The target is an RNA polymerase sigma factor 70 region 4 type 2 domain-containing protein from Microbulbifer.

Target sequence: MPRKAFIHLSDEALLDHYKETRKTAVFQQLYTRHKDALYRYSMQMAPTSSAQLLQKLWQKVLENPPQLHGRLFRNWLFIQINKALREHSAREENVLSQDSSKQSAVLNAIQKLPSLQRNILLLHMECKLSLATVADIEQLSLKKCREYYHRAREQIEALIYGSHPKPWQVEAIEE

Starting binder sequence: NDGGGDEDEAEQERRERIAYRLVVRLFRFFARIFRRFPNLGPEGNHALFRLLDYLFQQIFSIKN

Here is the predicted structure of the unmutated complex.
């Protein structure tokens, strides 16, 4: 009986319940709701380190459940993984230089974007989050987030075609 | 029935404490692995995440 009561709760209600009880079944529900989206995102951003970054993130939630301050738990998770990706990306630049030649042209272009524009692009297109949600995750106005999204699209086209030709061929390759 | 709630509640609380300790030990074990072996490559990292996910889910399957 108590186990099935958790299915209907919001993430925020589950997190509050977990803070009070530390029941692993409540933690499992939160984990199961979000693990696949976080994994897909982190694998695209840092394929050599995604497991470590996710392990650290979920260990933090497990042992030190966060204060959300009115933020959605999903948005908090993506904010945290973005911070972890920035820190790890600084270290990983020494390693990635050996492997980047094997990626498709679109993936290479994505990796050359400024990190904020790359994050916005992947959160919207790969994680299928609205630009309003992405704006909250990245702490931008919606207007600014749309601007960066459009810049990211334009920069990918420029990197792939070199002189801004027609963009009819490219953006569906890697999925 | 519902009248046996005191003993069921105490036993369930004990099982929850045991499950919590197992999950914490599992995550800390994988934290040590990632610290000890930082150069596993994409396939090694993927396999470790799948193993962590699998072992975590097995903790809940024991209740059957």

Every structure and binding outcome here is a computed prediction, and nothing has been measured in the lab.

## Step 1: F34N

Introduce F34N into the starting design, our first baseline, and what you get is a decline in predicted binding. On the binder's first helix, F34 rests against the target's A51, Q52 and Q55. Asparagine keeps Q52 and hydrogen-bonds to Q55, but lets go of A51. A small polar group seems a poor trade for the broad ring, so we keep phenylalanine.

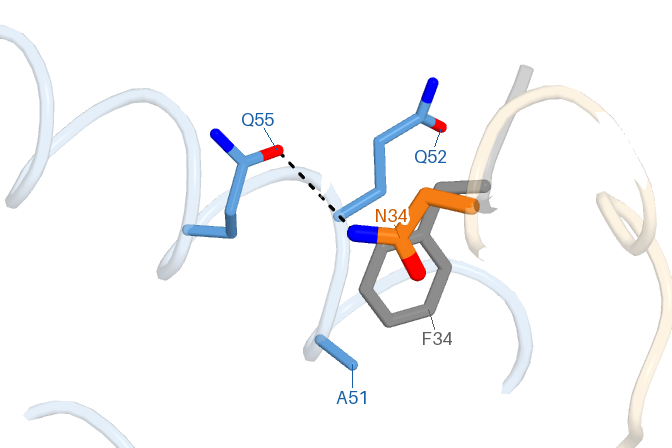
F34N, with the old side chain in gray, the new one in orange, and target residues A51, Q52 and Q55 in blue. In every panel, a dashed line is a polar contact in that particular model; the text goes by what most predictions agree on, which may be fewer bonds.

## Step 2: K63V

Carrying K63V, the binder is predicted to be greatly improved over the baseline. Lysine, at the end of the second helix, has no lasting partner, whereas valine settles against the target's A25. The binder's E16 also gains contacts with the target's T24 and the backbone of A25. A short, uncharged side chain probably lets this end sit more snugly. This becomes our baseline.

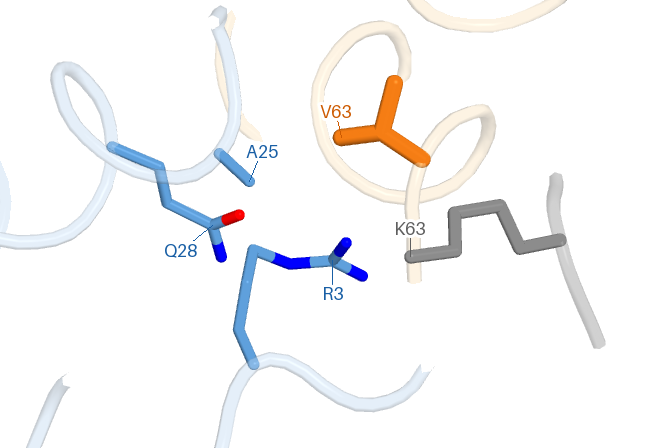
K63V near target residues R3, A25 and Q28, with the old binder superimposed on the new pose.

## Step 3: L52E+V63K

The L52E+V63K variant shows much poorer predicted binding. On the second helix, glutamate 52 touches the target's Q55 just as leucine does. Restoring lysine gives up the target's A25, and the binder's E16 loses its recent gains. That reversal likely explains much of the drop, though the new negative charge may contribute. We keep neither substitution.

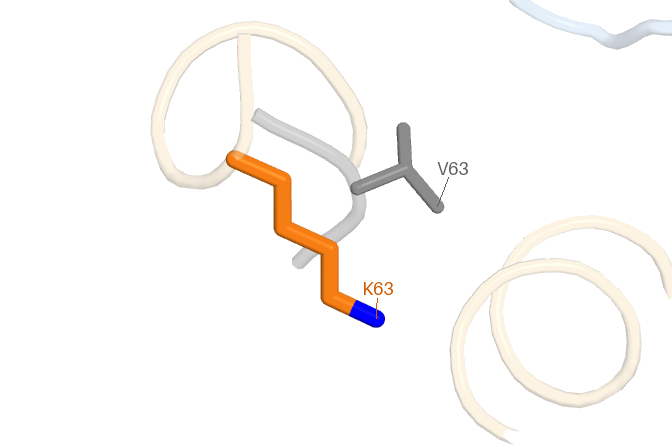
V63K, with the old binder superimposed on the new pose and no target residue near enough to draw.

## Step 4: V24S+F49Y

Predicted binding by the V24S+F49Y variant surpasses that of the baseline. Position 24, on the first helix, only grazes the target's L62 with either side chain. On the second helix, tyrosine 49 preserves the ring's contacts with the target's Y39 and L54, and adds a hydrogen bond to the backbone of K35. It is tempting to credit that hydroxyl, but the substitutions arrive together, and both enter the baseline.

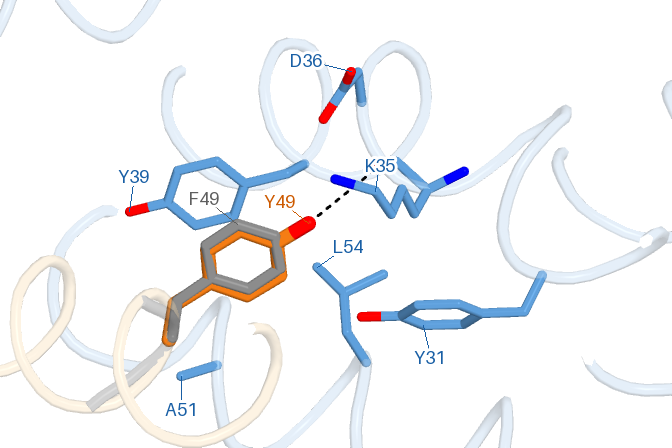
F49Y among target residues including K35, Y39 and L54, with the old binder superimposed on the new pose.

## Step 5: P42Y+Y49Q

If we give the binder P42Y+Y49Q, it is expected to bind the target worse. Early in the second helix, tyrosine 42 keeps proline's contact with the target's P47 and trades T48 for M43. Glutamine 49 still meets the target's Y39, but loses L54 and the bond to K35. Losing either the rigid proline or the aromatic ring could be responsible. The baseline stands.

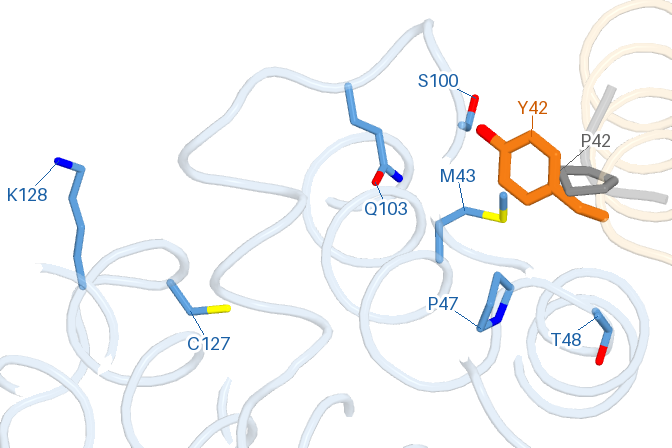
P42Y, with nearby target residues including M43, P47 and T48.

## Step 6: Y20E+F27Y

Under Y20E+F27Y, the modelled interface becomes much weaker. Both positions lie on the first helix. Glutamate 20 loses the target's L62 and a backbone hydrogen bond to T24. Tyrosine 27 keeps the target's Q55 and Q59, but parts from W58 and L62. That hydrophobic patch may be a poor home for a charge or a hydroxyl, though we can't divide the blame. Both are dropped.

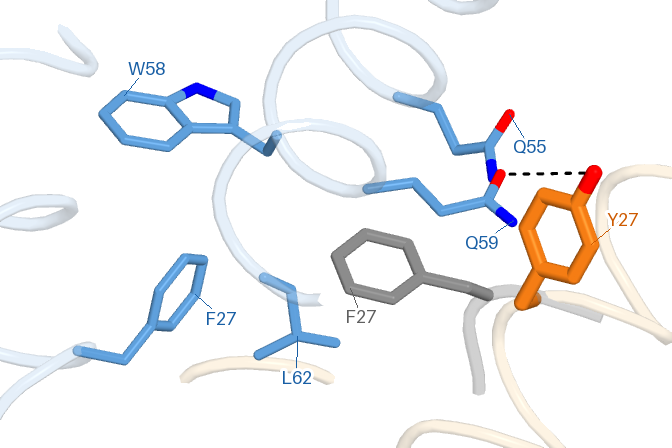
The binder's F27Y beside target residues F27, Q55, W58, Q59 and L62.

## Step 7: Y49I

Introduce Y49I and you get a decline in computed binding. Isoleucine retains the target's Y39 and L54 and adds M43, S50 and A51, but cannot hydrogen-bond to K35. Notice that touching more residues does not guarantee a better design. A flat ring may fit here better than a side chain that branches close to the backbone, and tyrosine stays.

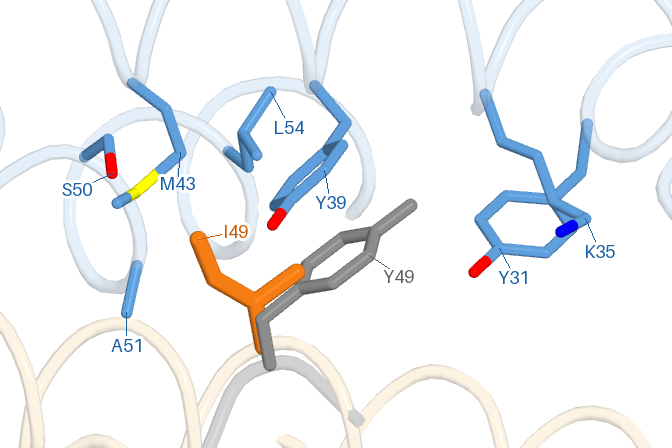
Y49I among target residues including K35, Y39, M43, S50, A51 and L54.

## Step 8: E43L+D53K

Carrying E43L+D53K, both on the second helix, the binder is impaired in predicted binding. Position 43 has no regular contact before or after. The binder's D53, however, forms a salt bridge with the target's K35 and a hydrogen bond with Y31. Lysine loses both and sets one positive charge beside another. Repulsion is the likelier explanation, although it isn't tested alone, and we keep the baseline.

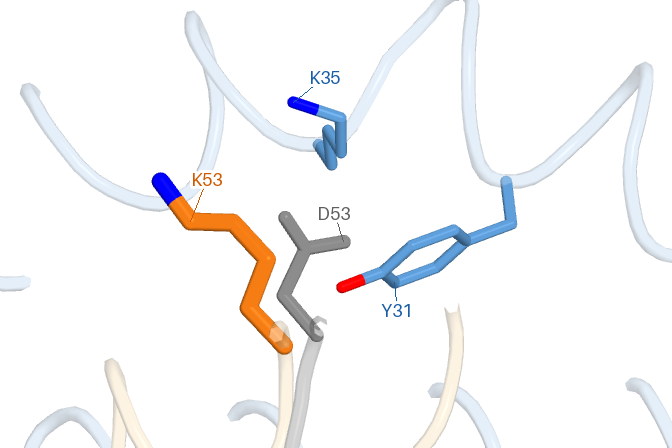
D53K beside target residues Y31 and K35.

## Step 9: F34T+E43D

The F34T+E43D variant shows far poorer computed binding. Threonine 34 reaches only the target's Q52, giving up A51 and Q55, while position 43 stays acidic and without a steady partner. Taken with step 1, this suggests that the site needs a large nonpolar side chain to cover it. Neither substitution goes forward.

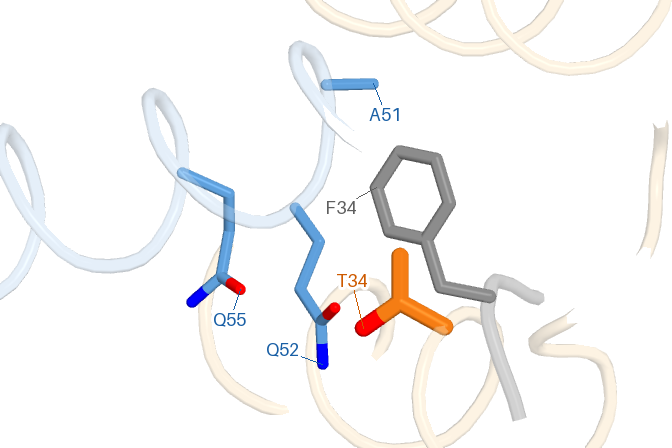
F34T beside target residues A51, Q52 and Q55.

## Step 10: E43F+F56W

Predicted binding by E43F+F56W trails far behind the baseline. Position 43 again finds no partner. On the second helix, tryptophan 56 extends beyond the target's Y31 to its F27 and Q28. Meanwhile, the binder's E16 loses its bonds to the target's T24 and A25, and the binder's Y20 forms new ones. The bulkier ring may upset the neighboring fit, though an exposed phenylalanine at 43 could also cost something. We discard both.

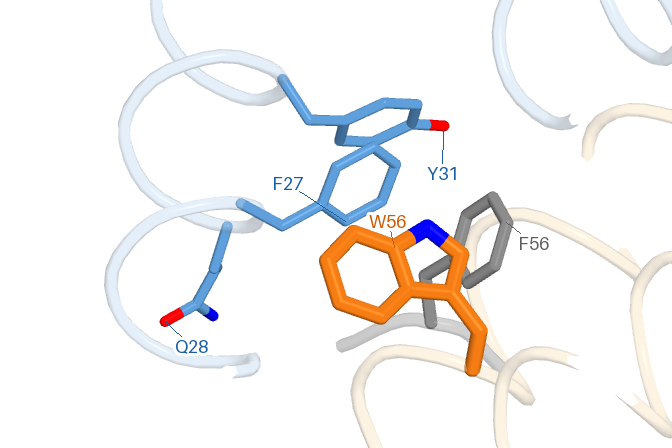
F56W beside target residues F27, Q28 and Y31.

## Step 11: Y20K+Y49M

Give the binder Y20K+Y49M and it is expected to bind about as well as the baseline. Lysine 20 leaves the target's T24 and L62 to hydrogen-bond with the backbone of R22. Methionine 49 loses the bond to the target's K35, keeps Y39 and L54, and adds M43, S50 and A51. The whole binder shifts, so gains and losses may be cancelling. The baseline is unchanged.

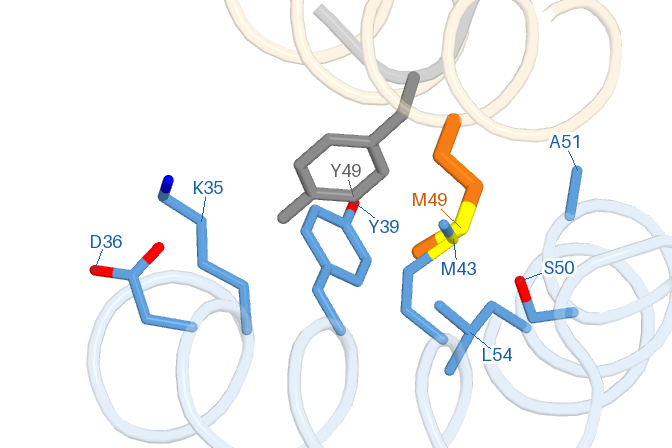
Y49M among target residues including K35, Y39, M43, S50, A51 and L54.

## Step 12: V23L+L52M

Under V23L+L52M, the predicted interface becomes stronger. On the first helix, the longer leucine 23 keeps the target's L62 and also reaches the target's F27. Methionine 52 lies against the target's Q55, as leucine does. Fuller hydrophobic packing is a plausible reason, though neither substitution is isolated. The binder's Y49 loses its bond to the target's K35, so that bond appears dispensable. Both substitutions join the baseline.

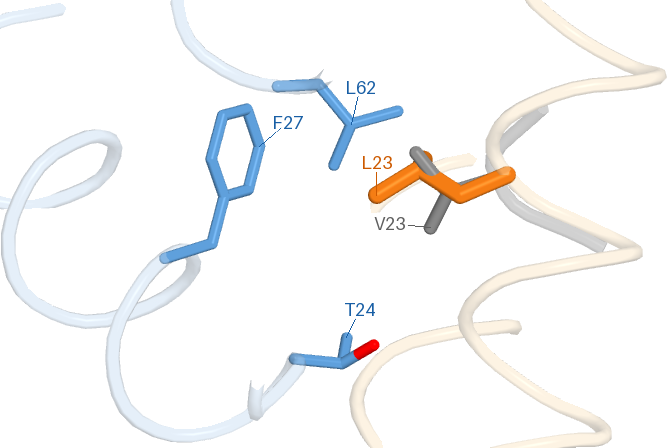
V23L beside target residues T24, F27 and L62.

## Step 13: F27S+H46P

Introduce F27S+H46P and predicted binding declines. Serine 27 hydrogen-bonds to the target's Q55, but abandons the target's F27, W58 and L62. Proline 46 touches the target's M43 in place of histidine's packing and hydrogen bond with Y39, and it may also distort the second helix. Either change could hurt, so the cause stays open, and we take neither.

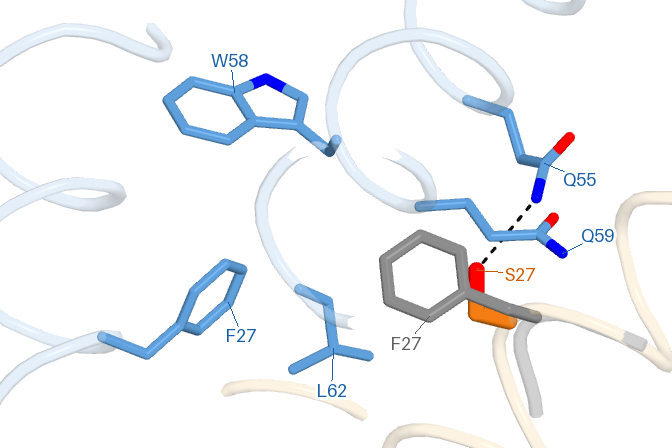
The binder's F27S beside target residues F27, Q55, W58, Q59 and L62.

## Step 14: F30L+F60Y

Carrying F30L+F60Y, the binder is predicted to bind less well than the baseline. On the first helix, leucine 30 makes firmer contact with the target's Q55. On the second, F60 spans the target's T24, F27, Q28 and Y31, while tyrosine holds only Q28. Perhaps the hydroxyl is hard to bury there, though F30L may share the blame. Both phenylalanines remain.

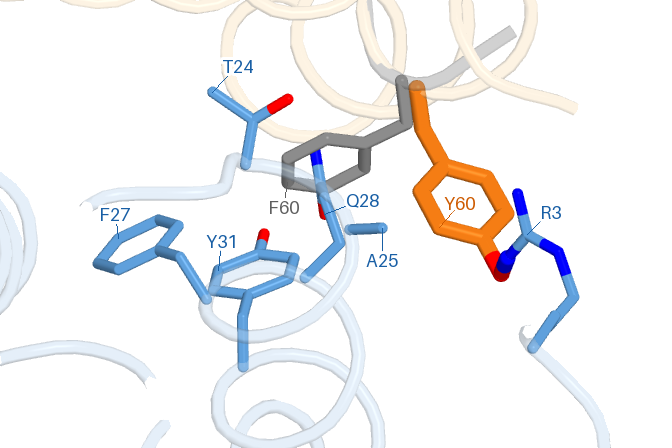
F60Y among target residues including T24, F27, Q28 and Y31.

## Step 15: F56M+V63S

The F56M+V63S variant shows essentially unchanged predicted binding. Methionine 56 keeps the target's Y31 and adds its F27. Serine 63 exchanges valine's packing against the target's T24 and A25 for a hydrogen bond to T24. Unless the effects offset each other, position 56 can do without a ring and position 63 accepts a small polar residue. We stay with the baseline.

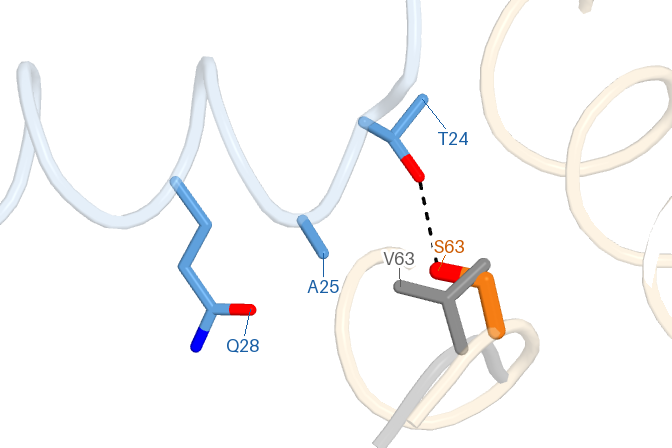
V63S beside target residues T24, A25 and Q28.

## Step 16: E16Q

Computed binding by the E16Q variant resembles that of the baseline. On the first helix, glutamine, like glutamate, lies against the target's K23 and hydrogen-bonds to the backbone of T24 and A25. We can infer that hydrogen bonding matters more here than negative charge. The baseline keeps glutamate.

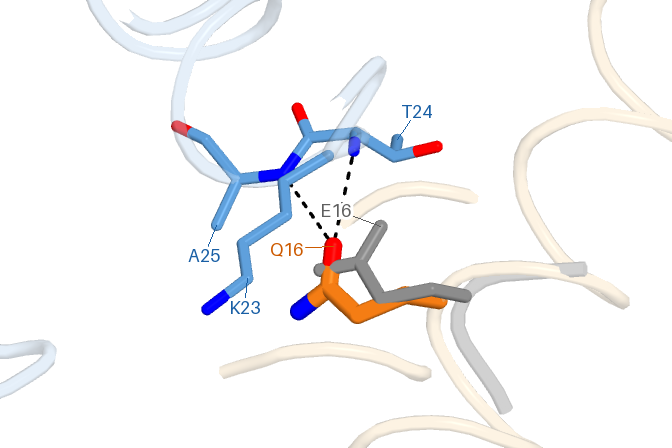
E16Q beside target residues K23, T24 and A25.

## Step 17: F27D+F60W

If the binder is given F27D+F60W, it is expected to bind far worse. Aspartate 27 retains only the target's Q59, and tryptophan 60 only the target's Q28, so both positions lose their aromatic partners. A charge beside a hydrophobic patch and an oversized ring are each plausible causes. Neither is carried forward.

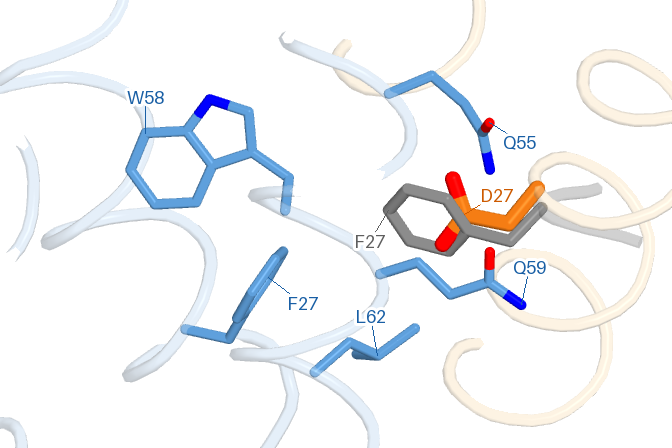
The binder's F27D beside target residues F27, Q55, W58, Q59 and L62.

## Step 18: Y20I+F60M

Under Y20I+F60M, the modelled interface becomes far weaker. Isoleucine 20 touches the target's R22, T24 and L62, but the backbone hydrogen bond to T24 is gone. Methionine 60 keeps the target's T24 and Q28 while losing its F27 and Y31. Lost ring-to-ring packing may matter, but the binder also moves on the target, which blurs the cause. The baseline holds.

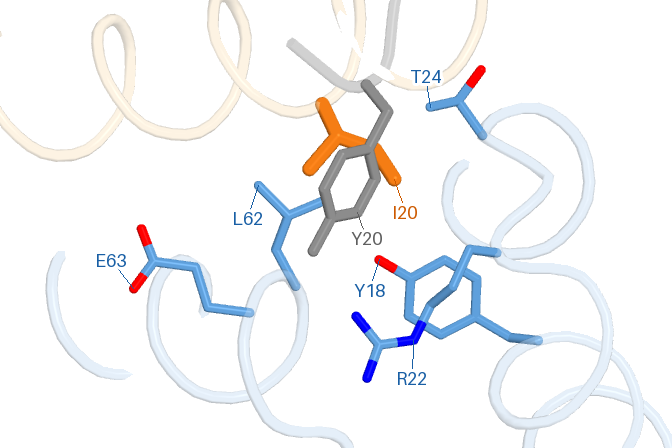
Y20I among target residues Y18, R22, T24, L62 and E63.

## Step 19: N64Y

Introduce N64Y and you get no real shift in predicted binding. At the binder's tail, asparagine touches and hydrogen-bonds to the target's R3, whereas tyrosine merely brushes the target's Q28. A bond at a presumably mobile chain end seems to be worth little. We keep asparagine.

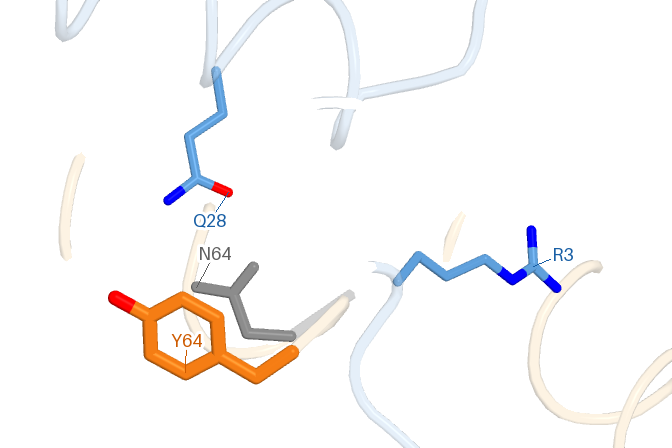
N64Y beside target residues R3 and Q28.

## The resulting design and its lessons

The best design overall comes from step 12. It carries V23L+V24S+F49Y+L52M+K63V and is predicted to bind far better than the start, with a confidently modelled interface.

Final binder sequence: NDGGGDEDEAEQERRERIAYRLLSRLFRFFARIFRRFPNLGPEGNHALYRLMDYLFQQIFSIVN

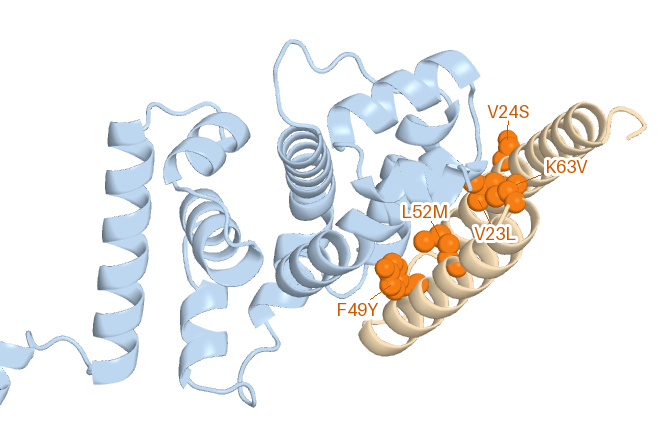
The whole final complex, with the target in pale blue, the binder in pale orange, and side chains that differ from the start as orange spheres.

So what does this target want? The predictions favor phenylalanine at binder position 27 against the target's F27, W58 and L62, at 34 across its A51, Q52 and Q55, and at 60 against its F27 and Y31. The evidence is most direct at 34, since the others change only in pairs. They also favor a small, uncharged residue at 63, tyrosine at 49 in company with serine at 24, and leucine at 23 together with methionine at 52.

Around that core, the favored polar groups are aspartate at binder position 53, facing the target's K35, and glutamate or glutamine at 16, bonding to the target's backbone. Histidine at 46, against the target's Y39, is probably worth keeping too.

The predictions argue against small polar residues at binder position 34, isoleucine at 49 and lysine at 63. With the caution that paired substitutions require, they also advise avoiding polar or charged groups at 27, positive charge at 53, tryptophan at 56, and tyrosine, tryptophan or methionine at 60.